Reshaping a nanobody against an MpsC domain protein

The starting design is a 124-residue nanobody set against a mostly helical surface of a Na+-translocating membrane potential-generating system MpsC domain-containing protein from Bacillales. All the complexes here are computer models, and the binding outcomes are predictions drawn from them, not measurements.

Target sequence: MTRIVHTFNNLVRDVRKKHVGKGPDQITTRFVGSWAVCEMKGNMTSVEKFAIRNDEGKRIVRELRTTFVKEIYKESQIRSEIENVVDAKLITLFCDFDVELDIAVTVYVFDRPLGLDGDT

Starting nanobody: QVQLQQSGGGLVQAGGSLRLSCAASGRTFSIKTTGWFRQAPGKEREFVGGILRIGSFTTYADSVRGRFTISRDDAKATVYLQMNSLKPEDTAVYYCATSPGHILEFRPENFDIWGQGTQVTVSS

Backbone model:
Amino acid sequence: MTRIVHTFNNLVRDVRKKHVGKGPDQITTRFVGSWAVCEMKGNMTSVEKFAIRNDEGKRIVRELRTTFVKEIYKESQIRSEIENVVDAKLITLFCDFDVELDIAVTVYVFDRPLGLDGDT
Amino acid sequence: QVQLQQSGGGLVQAGGSLRLSCAASGRTFSIKTTGWFRQAPGKEREFVGGILRIGSFTTYADSVRGRFTISRDDAKATVYLQMNSLKPEDTAVYYCATSPGHILEFRPENFDIWGQGTQVTVSS
């Protein structure tokens, strides 16, 4: 349990670091049935912190942060890596980002119950 | 694969303007981020500004904000750096660089493919 969640969190952090240039400061994942619910804090770069000083910048950053997550997991190598961690196929994901709190949430939906329910 | 060909640059008097071009060829659809960097003699390569394909989002270093503008021409697969109100301190070799990722931390190590460099010299 703990080893798999640690591997999952390291992968999610590394994917974000590679594709954005910075990973989150904190990452917490819970497995619930066929879902992995991943909360990430401290995501924003200095570029983004400058941009959110007005409402248009907030809208742009929220759009960037939600759009690129879906783009990242379209790549077959990245999908395979996360699927290998939980031994299941990724069906879809849902995500959102709160610019004021700097919190990203991604819910990964897999094709079967993972058998990983428990402590994170 | 992606290759970058830079053009523009040269000598200009302080207060003048130049436009640099960064033309991409090859698998240009893979480019998500283009960054501009510069390096003065004896100094480290520093960030100038960048553009993401998503939303055509642009960002700039404090030292050039308001004077430099980045734009993109998708038909030509080319990114431009318009440099206005040039100062002697802007003298450097300018590099464009690209990444297949949505880079929001503009450090040189986050960019895969680099242009050959273009000298910009601003005389006082």

Residues are numbered sequentially along each chain, not by an antibody scheme. In the binder's CDR2 loop, L52, I54, F57 and T59 cover a largely nonpolar patch formed by target V47, A51, I60, L64 and T67. In CDR3, the backbone of H102 hydrogen-bonds to that of target H19, while L104 and E105 do the same with target V20. Binder I103 rests on target V20, F106 on target V47, and framework R65 on target F50.

Each variant is built from the best design so far and compared with it. Its substitutions carry forward only if it ranks better.

What happens with L52T and I54V, which shorten side chains in CDR2?

Result: The variant ranks better, and both substitutions carry forward. V54 keeps the contacts that isoleucine makes with target L64 and T67, while T52 only grazes L64, where leucine rests against it. Binder L104 also loses its packing against target T45. These contacts do not explain the gain.

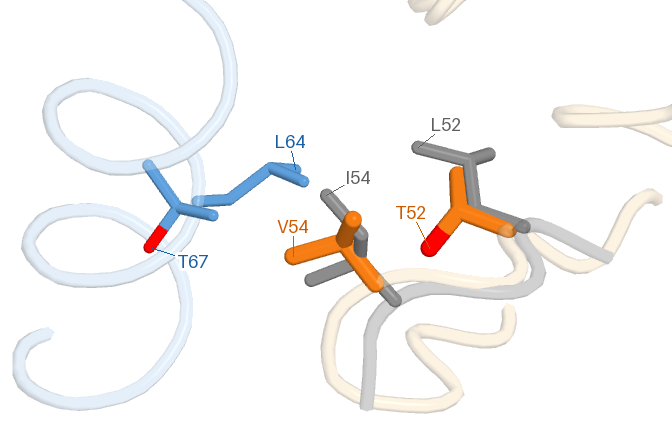
Binder I54V and L52T near target L64 and T67, with old side chains in gray, new ones in orange and target residues in blue. Here and below, any dashes link polar atoms that lie close in one sampled model; the text goes by what most predictions agree on, which may be fewer bonds.

What about V54A in CDR2 together with L104F in CDR3?

Result: Predicted binding is much weaker, and the nanobody has no reliable placement. Before the change, V54 meets target L64 and T67, and L104 sits among target V20, E48 and L64. Alanine may leave a gap, or the phenylalanine ring may crowd its site.

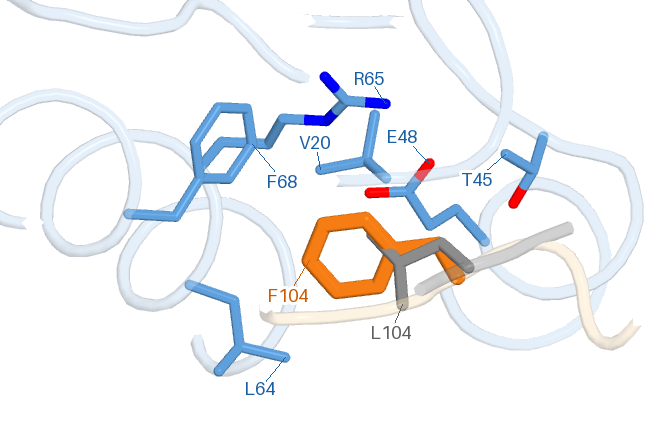
Binder L104F among target V20, T45, E48, L64, R65 and F68.

How does the design respond to R53K and G55L in CDR2?

Result: The modelled interface improves greatly, making this the best design so far. Neither arginine nor lysine at 53 has a lasting contact with the target. Glycine at 55 has none either, but leucine reaches target E63 and L64, plausibly burying more nonpolar surface on that helix. In CDR3, H102 picks up target E71 and L104 picks up target F68. L55 is the likelier contributor, though it is not tested alone.

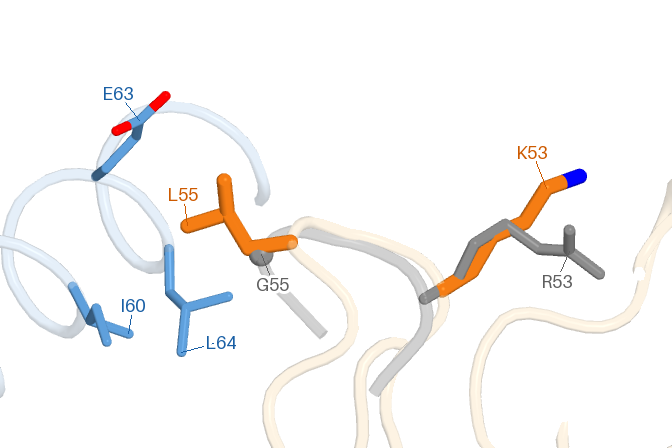
Binder G55L and R53K with target I60, E63 and L64.

What do G101H and H102F do in CDR3?

Result: The calculation disfavors them. Where glycine only brushes target H19, H101 hydrogen-bonds to it and lies against both H19 and K18. F102 keeps the backbone bond to H19 and the contacts with target F68 and E71, and adds I72. The contacts give no clear reason for the decline, a reminder that touching more of the target need not help.

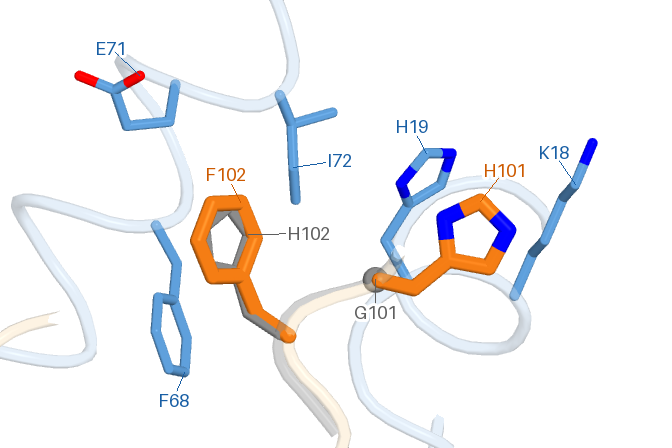
Binder H102F and G101H with target K18, H19, F68, E71 and I72.

What if F57I in CDR2 is paired with L104M in CDR3?

Result: This variant ranks far worse, and its binding position is uncertain. F57 normally spans target V47, A51, I60 and L64, while L104 fits against target V20, E48 and F68. Isoleucine may be too small to replace the broad aromatic ring, though the methionine could contribute too.

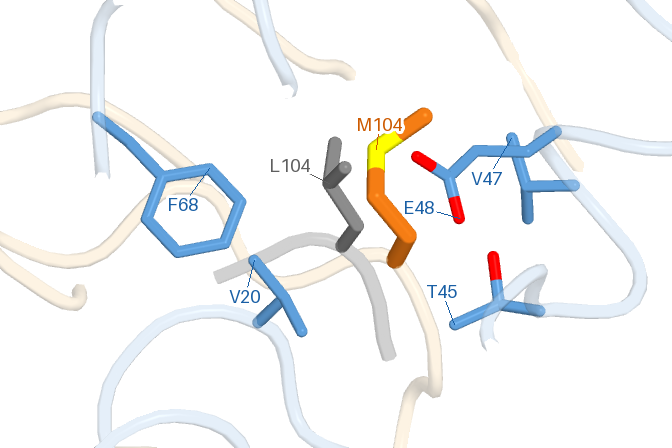
Binder L104M among target V20, T45, V47, E48 and F68.

How do G101N and I103M fare in CDR3?

Result: Predicted binding is about the same, so neither is kept. Unlike glycine, N101 hydrogen-bonds to target H19 and the backbone of K18. M103 extends the contact with target V20 to G21. Binder E105 gains a contact with target T45 but loses its backbone bond to V20, so gains and losses may cancel.

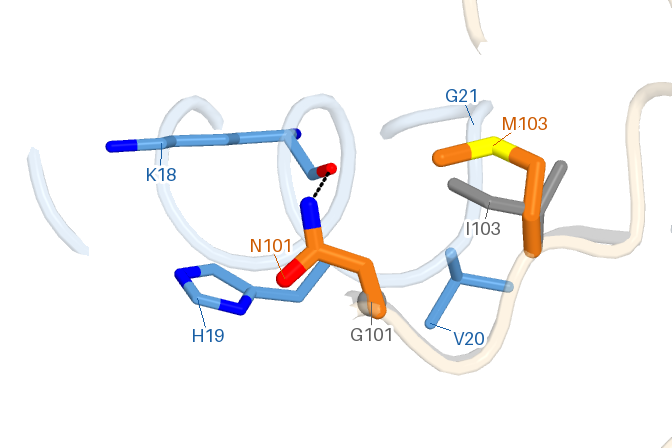
Binder I103M and G101N beside target K18, H19, V20 and G21.

What follows from T52L and L55G, which restore the starting residues at these CDR2 positions?

Result: The modelled interface deteriorates sharply. L52 settles back against target L64, but glycine gives up the L55 contacts with target E63 and L64, and binder L104 loses target F68. K53 is still present and does not prevent the drop, which supports the inference that L55 matters more.

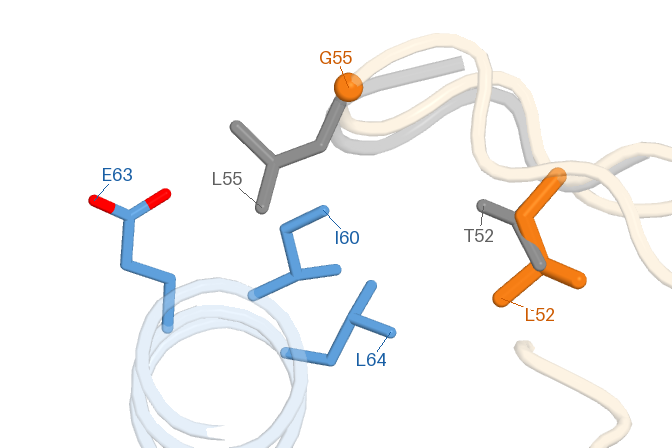
Binder L55G and T52L with target I60, E63 and L64.

And L55G in CDR2 combined with F106W in CDR3?

Result: The pair is predicted to weaken binding greatly, and no dependable complex emerges. It removes the leucine that covers target E63 and L64 and enlarges the ring that meets target V47. Losing leucine could be enough to explain this, so the effect of tryptophan stays unclear.

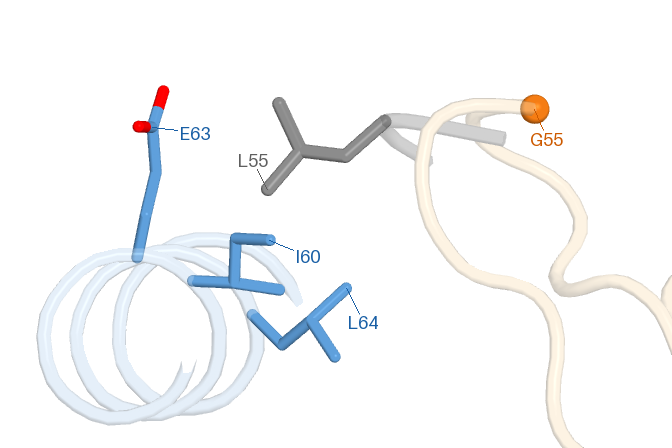
Binder L55G, laid onto the earlier design's pose, with target I60, E63 and L64.

What is the effect of L104I and E105I, neighbors in CDR3?

Result: They are strongly disfavored by the calculation, which cannot place the nanobody with confidence. Both original residues make backbone hydrogen bonds to target V20, and E105 also lies against G21. Isoleucine branches close to the backbone and may make that geometry harder to adopt.

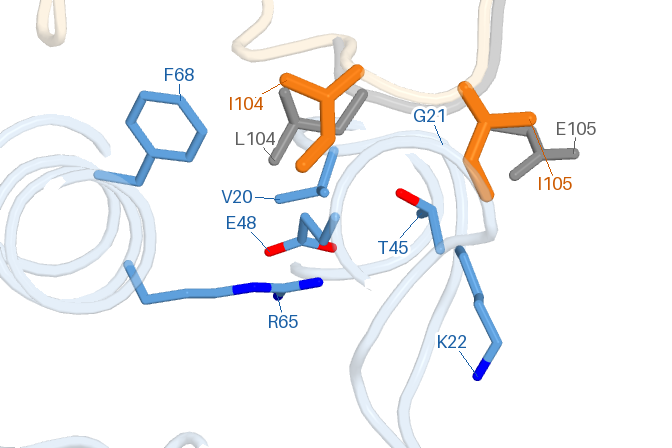
Binder L104I and E105I, laid onto the earlier design's pose, with target V20, G21, K22, T45, E48, R65 and F68.

What comes of V54I in CDR2 with L104M in CDR3?

Result: Predicted binding is weaker. Like valine, I54 meets target L64, T67 and F68. M104 preserves leucine's contacts with target V20, E48 and F68 and its backbone bonds to V20 and T45. With the partners unchanged, the cause is unclear, though a subtler mismatch in shape or methionine's flexibility is possible. The larger drop when L104M accompanies F57I suggests that the F57 ring is valuable.

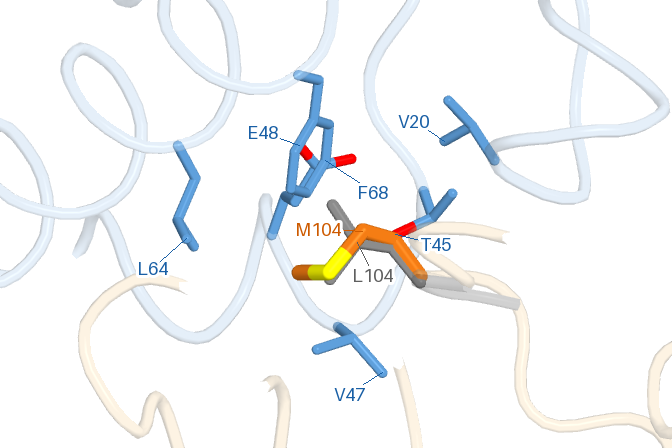
Binder L104M with target V20, T45, V47, E48, L64 and F68.

How does CDR3 take G101L and L104E?

Result: The variant ranks far worse and has no trustworthy pose. Glutamate would put a negative charge where leucine meets the nonpolar target V20 and F68 and the acidic E48. That looks like a poor match, although replacing glycine with a bulky leucine near target H19 may also cost something.

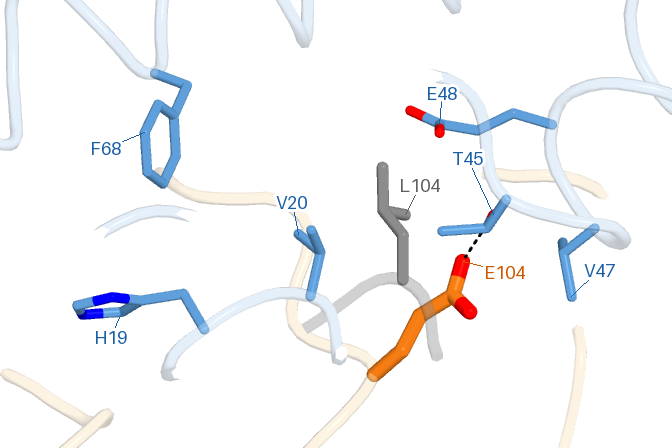
Binder L104E among target H19, V20, T45, V47, E48 and F68.

What about G101R with I103M in the same loop?

Result: The modelled interface deteriorates. R101 lies along target K18 and H19, and M103 reaches target G21 as well as V20. As in the earlier I103M variant, binder E105 loses its backbone bond to V20. Arginine does not make the hydrogen bonds seen with N101, which may leave that loss uncompensated.

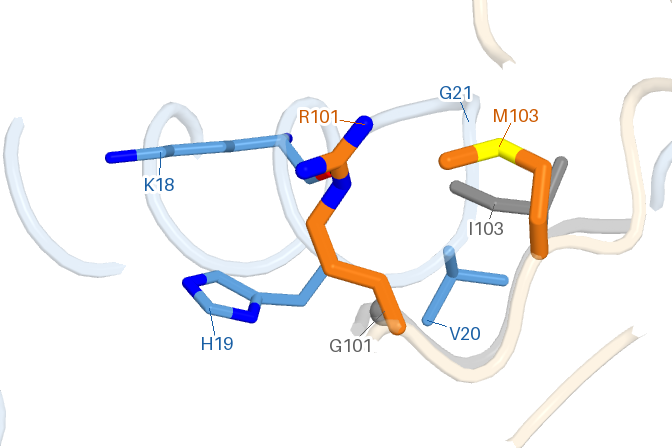
Binder I103M and G101R beside target K18, H19, V20 and G21.

What happens when I103V and N110S shorten side chains in CDR3?

Result: Predicted binding is far weaker. Isoleucine sits against target V20, whereas valine only skims V20 and H19. S110 loses asparagine's faint contact with target G21. Looser packing on this stretch of the target is a plausible cause, but neither substitution is isolated.

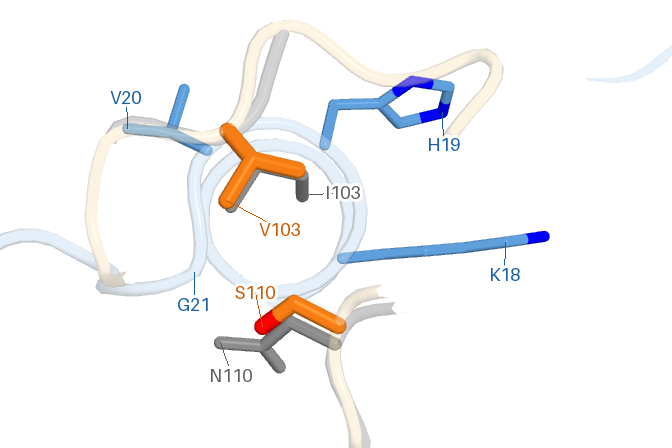
Binder I103V and N110S with target K18, H19, V20 and G21.

How do G101A and F106L, also in CDR3, compare with the best design so far?

Result: They rank far worse. A101 makes fuller contact with target H19 than glycine does, and binder E105 gains target T45. However, L106 no longer reaches target V47, binder H102 loses target E71, and binder I103 loses target V20. The spread of losses suggests that the loop sits differently.

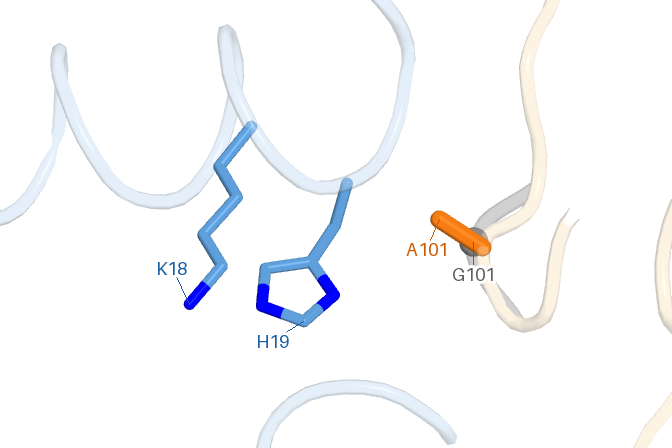
Binder G101A beside target K18 and H19.

What if G101A comes with T59S in CDR2?

Result: This pair is predicted to weaken binding. Serine lacks threonine's methyl group but still meets target V47, and A101 again rests on target H19. Binder I103 loses its contact with target V20, and E105 its backbone bond there. Both G101A variants lose the I103 contact, hinting that alanine disturbs the neighboring loop.

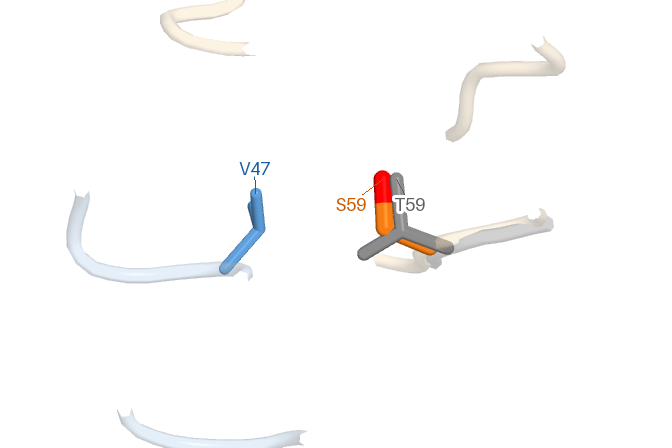
Binder T59S beside target V47.

What do G101L and L104I do together in CDR3?

Result: The calculation strongly disfavors them. L101 reaches target K18 and H19, I104 adds target V47 to leucine's partners, and binder E105 gains target T45. Yet position 104 loses its backbone bonds to V20 and T45, and binder I103 comes away from V20. Extra side-chain contact apparently cannot make up for a disrupted backbone fit.

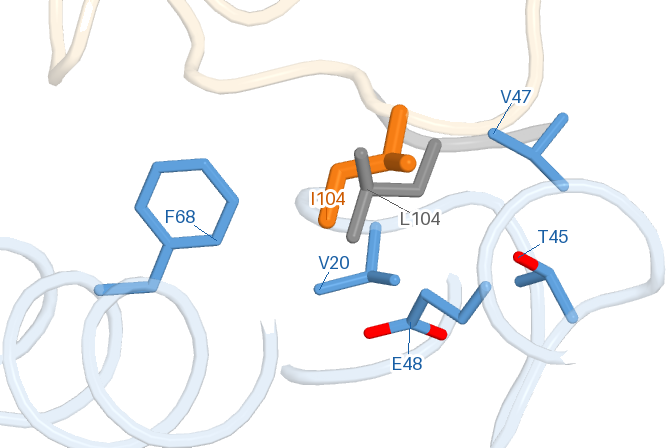
Binder L104I among target V20, T45, V47, E48 and F68.

The best design overall carries L52T, R53K, I54V and G55L, all in CDR2. It ranks far better than the start, and its interface is modelled with confidence.

Final nanobody: QVQLQQSGGGLVQAGGSLRLSCAASGRTFSIKTTGWFRQAPGKEREFVGGITKVLSFTTYADSVRGRFTISRDDAKATVYLQMNSLKPEDTAVYYCATSPGHILEFRPENFDIWGQGTQVTVSS

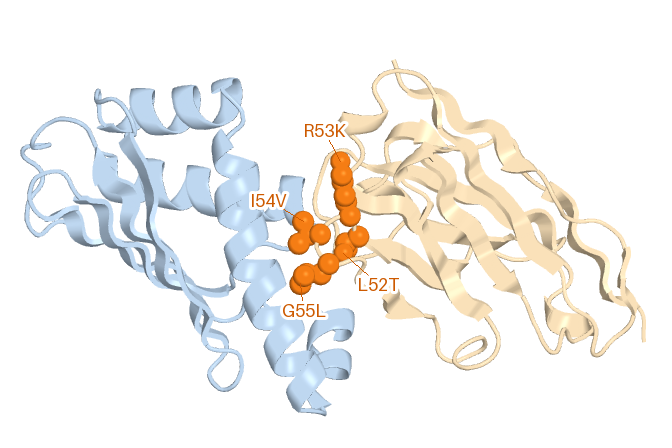
The whole final complex, with the target in pale blue, the binder in pale orange and side chains that differ from the start as orange spheres.

Against this target, the predictions favor a CDR2 that lays nonpolar side chains around target L64: valine at 54, leucine at 55 and an aromatic phenylalanine at 57. Binder T59 and F106 cover target V47, and framework R65 meets target F50. In CDR3, they favor preserving the backbone bonds from H102, L104 and E105 to target H19 and V20, with isoleucine at 103 and leucine at 104.

Because the substitutions come in pairs, lessons about single positions remain inferences. Still, every variant that replaces binder L104 ranks worse, whether the new side chain is aromatic, flexible, differently branched or charged, and none that replaces G101 ranks better. The predictions therefore favor keeping glycine at 101, and argue against shrinking binder positions 55, 57, 103 or 106 or trading CDR3's backbone hydrogen bonds for extra side-chain contacts.